# Mutating a minibinder against a Chloroflexota 3'-5' exonuclease

The target was a 3'-5' exonuclease from a Chloroflexota bacterium. The binding site spanned helices, loops and a strand, with acidic, basic and nonpolar side chains.

Target sequence: MRRSQGRETAKMKAKEIIGRNPLYLDTETTGTGRLDEVIDLAVINSDGTVLFDSLVKPTIPIPAGATRVHQLDDAMVSRASEFDEIYEGLTNLLRSRVVAIFNAEFDVRLLRQSAMKHNLGWQPSVFETVCVMNLYAQYYGEWSDYHQSYTWQSLEKARRQLGINLPNTHRALDDALLAREVLHRMAA

Starting 64-residue minibinder: MERVRALIEYLEYLLRRVRNEEERQKLIEYLYKLEKSIKKGDLDYLYEVADEATEYFVYGGYKQ

The predicted pose of the binder on its target:
């Protein structure tokens, strides 16, 4: 596999995506399962400005197992808005936009699950997603003959590989900003 | 990656059946760590977390 061909294709895709003025989104959650909910949510505008950055109070307790990873607990979210209170504003913000997310499948599923806990739909908030992780794997260009695909690279590894000097915290905002920077570096 | 996906599915199966609260929290922690490894770690760290989980939940002292 030719690294330079794959990188050039990924660069062109990144430029195309950026030209569509995408939003950037990231979350933290109560867990990874089908009954879990969003507890931290950030949305970044295409120009890097913060459009939404808030903790979200879930309908279930935050398990200690999740807290040991992201450092968020029930006390920290106790006075935050619940998902139904942010739902209309969030869906209006995302409607008809391209939303770039590092690992899009996970975050989209958790957003839908949070809406379902409040008997809310996700249909009015139809938006197109782009998975930055998949694009970066192609950009980095490490091919696996065994898997017949580009080797997956984590967000933290992308940060180091690209020399990005953004803070790494336990909040969705920082991961969303980092995903944006990764996409822009691929387009440079 | 197929190994990691298979592990995640197995841990999710255990999570649906677990009765012991400490084991429940360990399952939740490892499932979350595996997801975060995509964003915060490299492949070496991801497989280190997966190896730890496999050793405990598949071959070690896990009790439902």
């Amino acid at each position: 596999m030719r690294r330079s061909q794959g990188r050039e294709t990924a660069k062109m895709k990144a430029k195309e995506i950026i030209g569509r003025n995408p939003l950037y989104l990231d979350t933290e959650t109560t867990g990874t399962g089908r009954l879990d909910e969003v507890i931290d949510l950030a949305v970044i505008n295409s120009d890097g400005t913060v459009l939404f950055d808030s903790l979200v109070k879930p309908t279930i307790p935050i398990p200690a197992g999740a807290t040991r990873v992201h450092q968020l607990d029930d006390a920290m979210v106790s006075r935050a808005s619940e998902f139904d209170e942010i739902y209309e504003g969030l869906t209006n913000l995302l409607r008809s936009r391209v939303v770039a997310i590092f690992n899009a499948e996970f975050d989209v599923r958790l957003l839908r699950q949070s809406a379902m806990k409040h008997n809310l739909g996700w249909q009015p908030s139809v938006f197109e997603t782009v998975c930055v992780m998949n694009l970066y794997a192609q950009y980095y260009g490490e091919w696996s003959d065994y898997h017949q695909s580009y080797t997956w690279q984590s967000l933290e590894k992308a940060r180091r590989q690209l020399g990005i000097n953004l803070p790494n915290t336990h909040r969705a905002l920082d991961d969303a900003l980092l995903a944006r920077e990764v996409l822009h570096r691929m387009a440079a | 990656m197929e190994r990691v996906r298979a592990l995640i599915e197995y841990l999710e199966y255990l999570l649906r059946r677990v009765r012991n609260e400490e084991e429940r929290q360990k399952l939740i922690e490892y499932l979350y760590k595996l997801e975060k490894s995509i964003k915060k770690g490299d492949l070496d760290y991801l497989y280190e977390v997966a190896d730890e989980a496999t050793e405990y939940f598949v071959y070690g002292g896990y009790k439902q």

All structures and outcomes here were computed predictions, not measurements. Each mutant was made from, and compared with, the best design so far, called the reference.

## E29→Q and K40→N

Both binder residues sat on helix 2 and formed salt bridges, E29 with target R68 and K40 with target D175. The pair of mutations was predicted to be strongly deleterious, and no reliable binding pose emerged. Neutralizing both charges probably removed useful attraction, though their shares could not be separated.

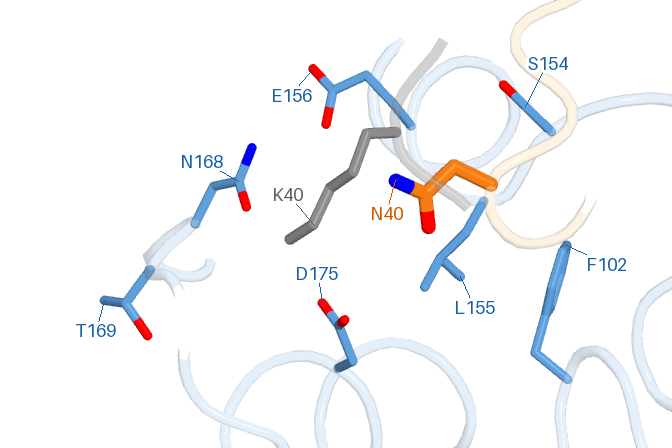
K40→N overlaid on the reference pose near target L155 and D175, with the old side chain gray, the new one orange and target residues blue. Dashes in these pictures mark polar contacts in a single prediction; the text follows the consensus of the predictions, so the two can differ.

## K26→R and E35→Q

On binder helix 2, K26 only grazed target R68, while E35 lay against target T32 and F106. The modelled interaction got much stronger, and both mutations entered the reference.

R26 and Q35 touched what their predecessors had. Elsewhere, binder Y32 reached target A66, binder G41 gained a backbone hydrogen bond with target S154, and binder D42 shifted from target K157 to S154. A neutral amide may suit the aromatic neighbor better than a carboxylate, but neither mutation was tested alone.

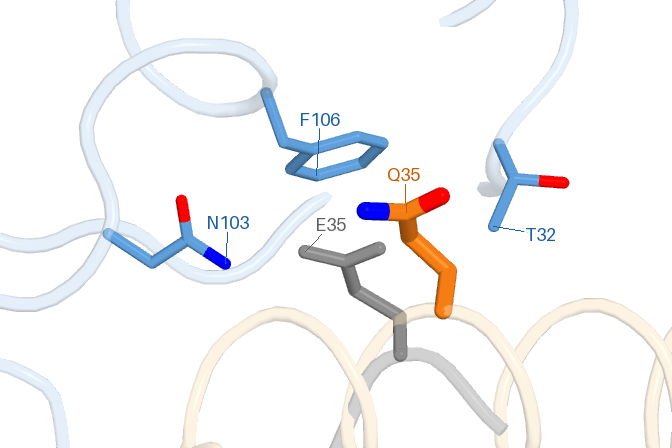
E35→Q beside target T32, N103 and F106.

## R26→Y and K40→W

Binder R26 was marginal to the interface, whereas K40 paired with target D175 and made a backbone hydrogen bond with target L155. With two aromatic replacements, the modelled interaction got much weaker.

Y26 remained marginal. W40 rested against target N168, H170 and D175 and hydrogen-bonded to the last, but binder Y32, I38 and K39 each lost a contact. The indole was probably a poor substitute for a positive charge here.

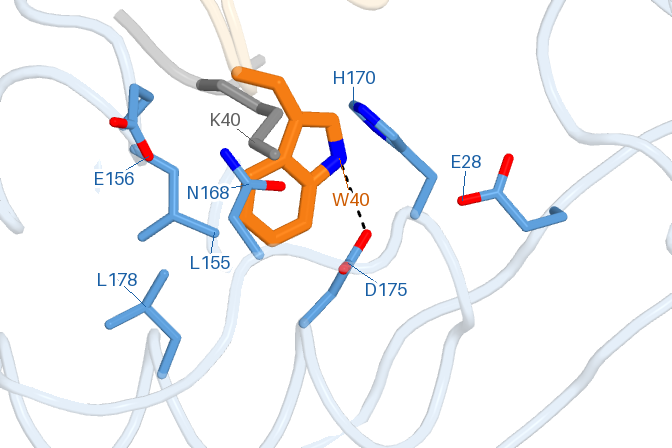
K40→W near target N168, H170 and D175, with the old binder overlaid on the new pose.

## K39→N and Y45→R

Binder K39, late in helix 2, formed salt bridges with target D26 and D107 and a hydrogen bond to the target T27 backbone. Y45, on binder helix 3, had no persistent partner. This mutant was predicted to be beneficial and became the reference.

N39 settled against target F106, R45 found no steady contact, and binder K40 gained a salt bridge with target D26. One lysine may have served this acidic patch better than two adjacent ones, although an indirect effect of R45 remained possible.

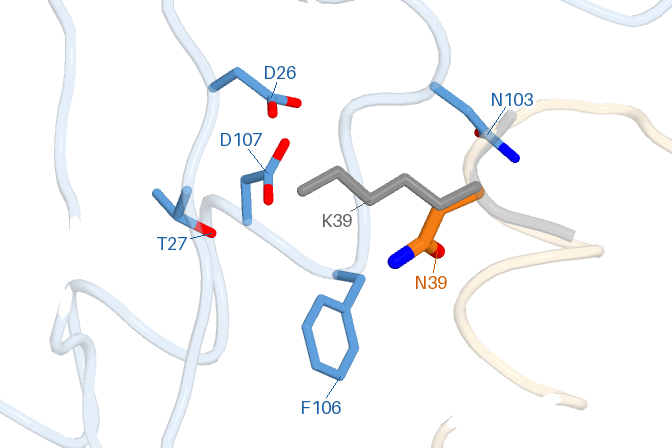
K39→N among target D26, T27, F106 and D107.

## E29→I and L31→K

Binder E29 lay against target G65 and paired with target R68, while its helix 2 neighbor L31 just brushed target T32. The changes were predicted to be highly deleterious. The binder could not be placed with confidence, so no new contacts could be read. Isoleucine cannot form the salt bridge, and lysine at 31 may have disturbed the binder's own packing.

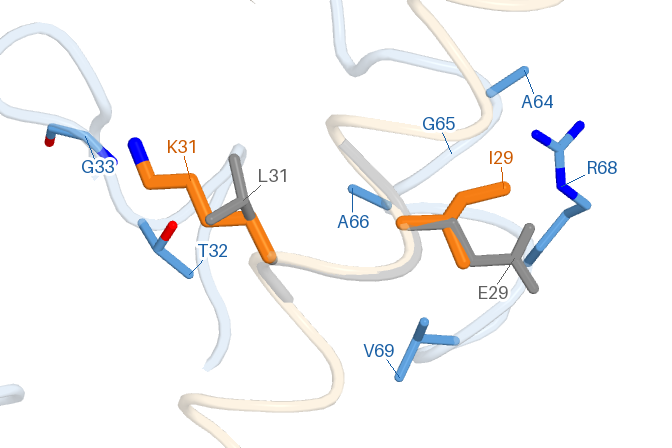
E29→I and L31→K overlaid on the reference pose near target T32, G65 and R68.

## E29→W and K36→L

These mutations replaced two salt-bridging residues of binder helix 2: E29, paired with target R68, and K36, paired with target E28. The modelled interaction got far weaker, with no dependable pose. Hydrophobic replacements presumably left both target charges without a partner.

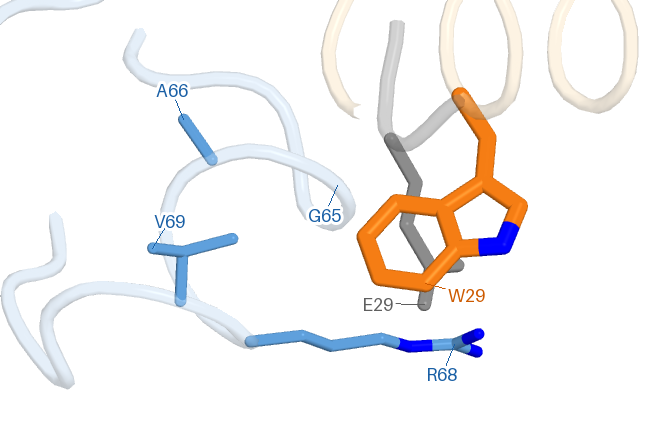
E29→W beside target G65, R68 and V69.

## Q25→D and N39→K

Binder Q25, on helix 2, touched target P63 and hydrogen-bonded to the backbone of target A64 and G65. Binder N39 touched target F106. Together, the mutations were predicted to be deleterious.

D25 retained only a backbone hydrogen bond to target R68, perhaps because aspartate is shorter and lacks an amide donor. K39 recovered its earlier salt bridges, while binder K40 lost its bridge to target D26, suggesting that the lysines competed.

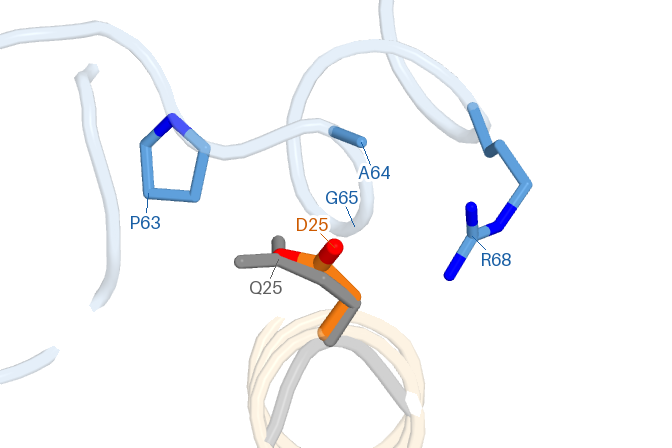
Q25→D beside target P63, A64, G65 and R68.

## Q25→D and K40→D

In the reference, binder Q25 held the backbone of target A64 and G65, and binder K40 bridged target D26 and D175. Two aspartates made the modelled interaction much weaker.

D25 hardly reached the target. D40 kept the backbone bond with target L155 but put a negative charge near target D175, which now paired with binder K36. Repulsion plausibly added to the cost of the lost bonds.

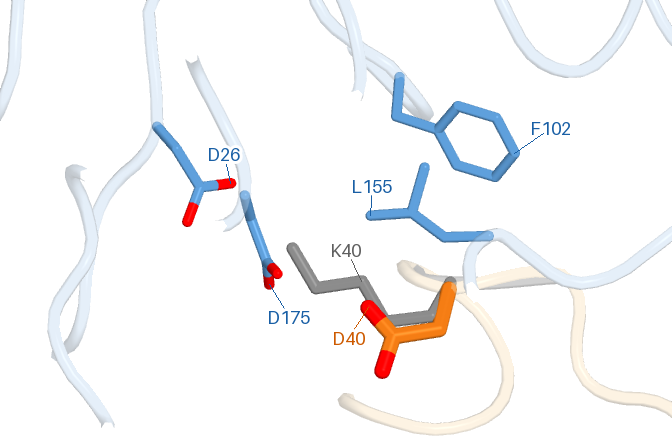
K40→D near target D26, L155 and D175.

## Q35→E and N39→K

Binder Q35 and N39 both touched target F106, with Q35 also against target T32. Restoring the starting residues was predicted to be deleterious.

E35 kept the same neighbors, and K39 again bridged target D26 and D107. Binder K40 lost its bridge to target D26 and its packing against target L155. Since R26 and R45 were still present, this supported a real contribution from Q35, N39 or both.

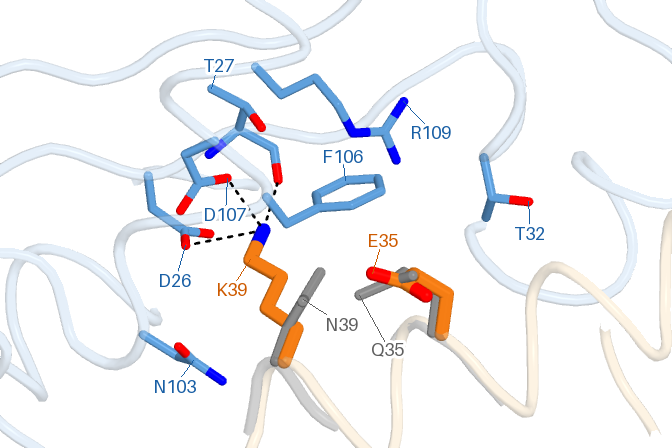
Q35→E and N39→K near target D26, T32, F106 and D107.

## Q35→W and N39→F

The same two binder amides beside target F106 were exchanged for aromatic rings. The modelled interaction got far weaker, and no trustworthy pose was found. A nearby phenylalanine does not guarantee stacking, and there may have been too little room for both rings.

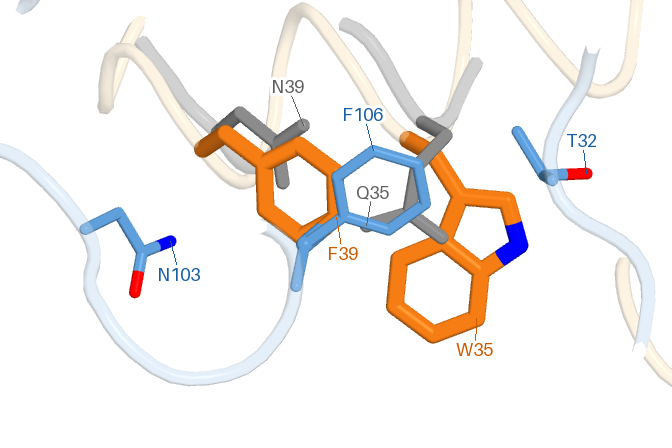
Q35→W and N39→F beside target T32, N103 and F106.

## Y32→F and G41→S

Binder Y32, in the middle of helix 2, nestled among target G31, T32, A66, V69 and H70 and hydrogen-bonded to target E28 and the T29 backbone. Binder G41, in the following loop, bonded backbone to backbone with target S154. This pair was predicted to be strongly deleterious.

F32 occupied the same pocket without the hydrogen bonds. S41 kept its backbone bond and touched target M133 and W152, while binder L43 lost contact with W152. The missing hydroxyl was a likely cause, but serine could also have strained the loop.

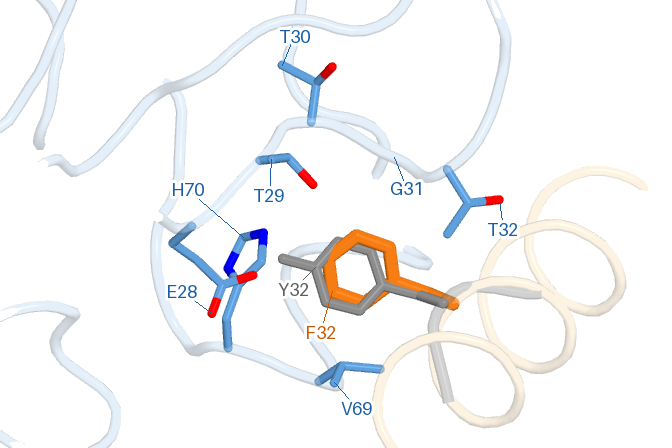
Y32→F among target E28, T29, V69 and H70.

## Y32→S and K40→F

Binder Y32 filled its pocket by target V69 and H70, and binder K40 engaged target D26 and D175. Replacing both left the modelled interaction much weaker and the pose uncertain. Serine was probably too small for the pocket, and phenylalanine offered the acids no countercharge.

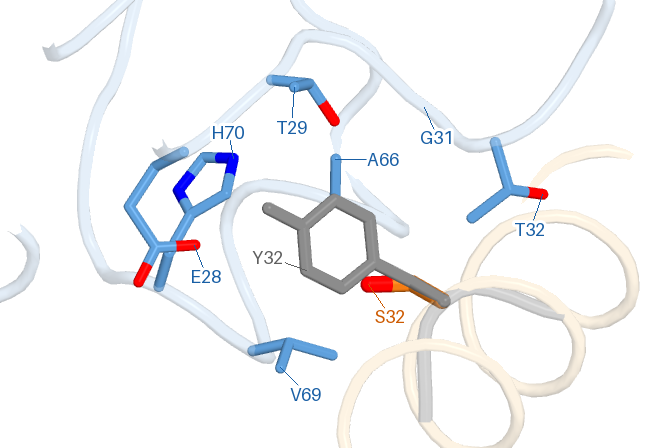
Y32→S overlaid on the reference pose among target E28, T29, V69 and H70.

## I28→R and E29→Y

On binder helix 2, I28 covered target P63, G65 and A66, next to the bridge between binder E29 and target R68. The mutant was predicted to be severely deleterious and gave no convincing pose. Arginine may have fitted that small, uncharged surface badly, while tyrosine removed the charge that complemented target R68.

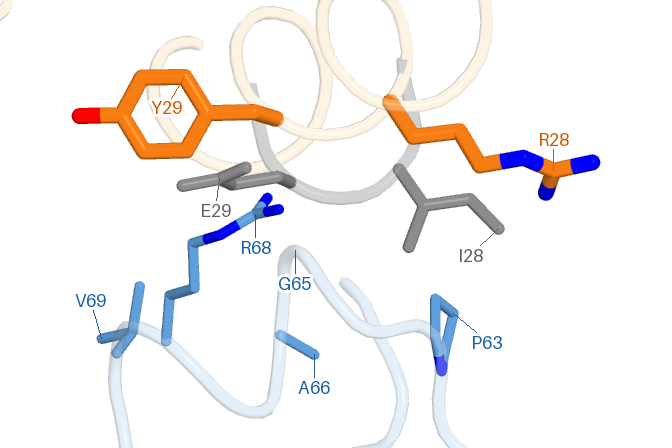
I28→R and E29→Y beside target P63, G65, A66 and R68.

## N39→K and K40→R

Binder N39 leaned on target F106, and binder K40 bridged target D26 and D175. The combination was predicted to be neutral, so the reference stayed.

K39 took up target D26 and D107, while R40 held target D175 and L155. Arginine thus seemed an acceptable cation at 40, and lysine at 39 was not costly in every setting. The contacts did not explain why this pairing broke even.

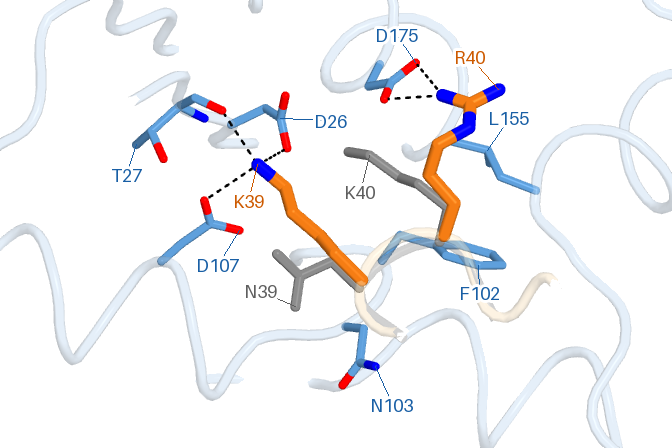
N39→K and K40→R near target D26, D107, L155 and D175.

## I28→V and E29→Q

Binder I28 sat on target P63, G65 and A66, and binder E29 paired with target R68. With these conservative substitutions, the modelled interaction got weaker.

V28 kept the same neighbors, Q29 made a hydrogen bond to target R68 in place of the salt bridge, and binder Q25 lost its backbone bond to that arginine. The lost charge, the smaller hydrophobic side chain or both could have been responsible.

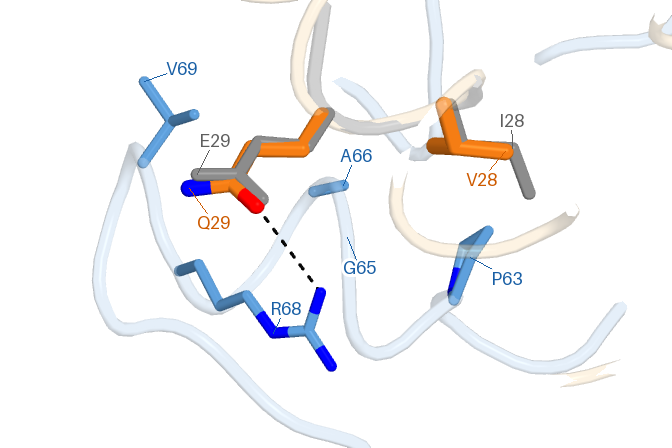
I28→V and E29→Q beside target P63, G65, A66 and R68.

## E29→D and L43→Q

Binder E29 reached target R68, while L43, on binder helix 3, rested against target W152. The mutations were predicted to be strongly deleterious, and the binder had no well-defined placement. Aspartate kept the charge but may have lacked the reach, and glutamine was probably a poorer partner for the indole.

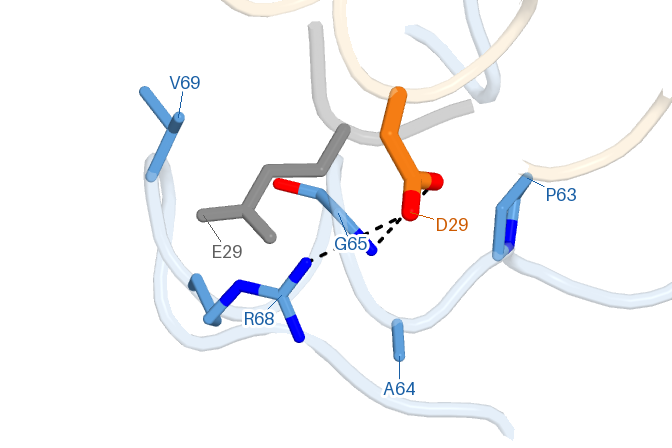
E29→D near target G65, R68 and V69.

## The final design: K26→R, E35→Q, K39→N and Y45→R

The best design carried these four mutations. Its modelled interaction was much stronger than that of the starting design, and its interface was predicted with confidence.

Final sequence: MERVRALIEYLEYLLRRVRNEEERQRLIEYLYKLQKSINKGDLDRLYEVADEATEYFVYGGYKQ

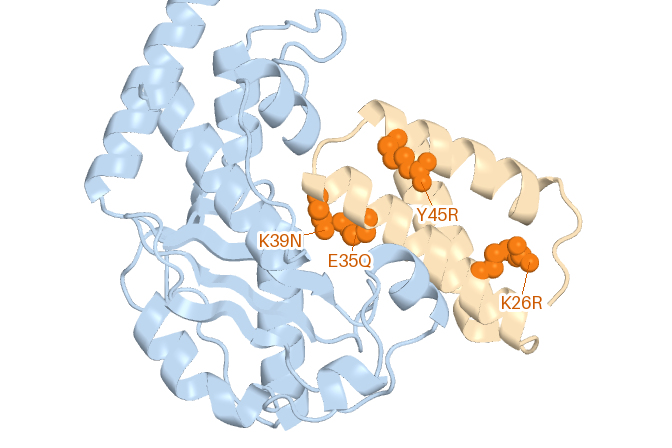
The final complex, with the target pale blue, the binder pale orange and side chains that differ from the start as orange spheres.

## What this target wants from a binder

The predictions favored an interface carried by binder helix 2. At one end, they preferred glutamine at 25 for the backbone of target A64 and G65, isoleucine at 28 against target P63, and glutamate at 29 for target R68. In the middle, tyrosine at 32 supplied both a ring and a hydroxyl, and lysine at 36 paired with target E28.

Further along, they favored neutral amides at binder 35 and 39 beside target F106, and a cation at 40 for target D175. Beyond the helix, the best model kept binder G41 against target S154 and binder L43 against target W152. Binder R26 and R45 were carried along with no clear interface role.

The predictions disfavored replacing binder E29 or Y32, removing the positive charge at 40, placing aspartate at 25, and putting aromatics at both 35 and 39. Because every mutant carried two mutations, these single-position preferences remained inferences.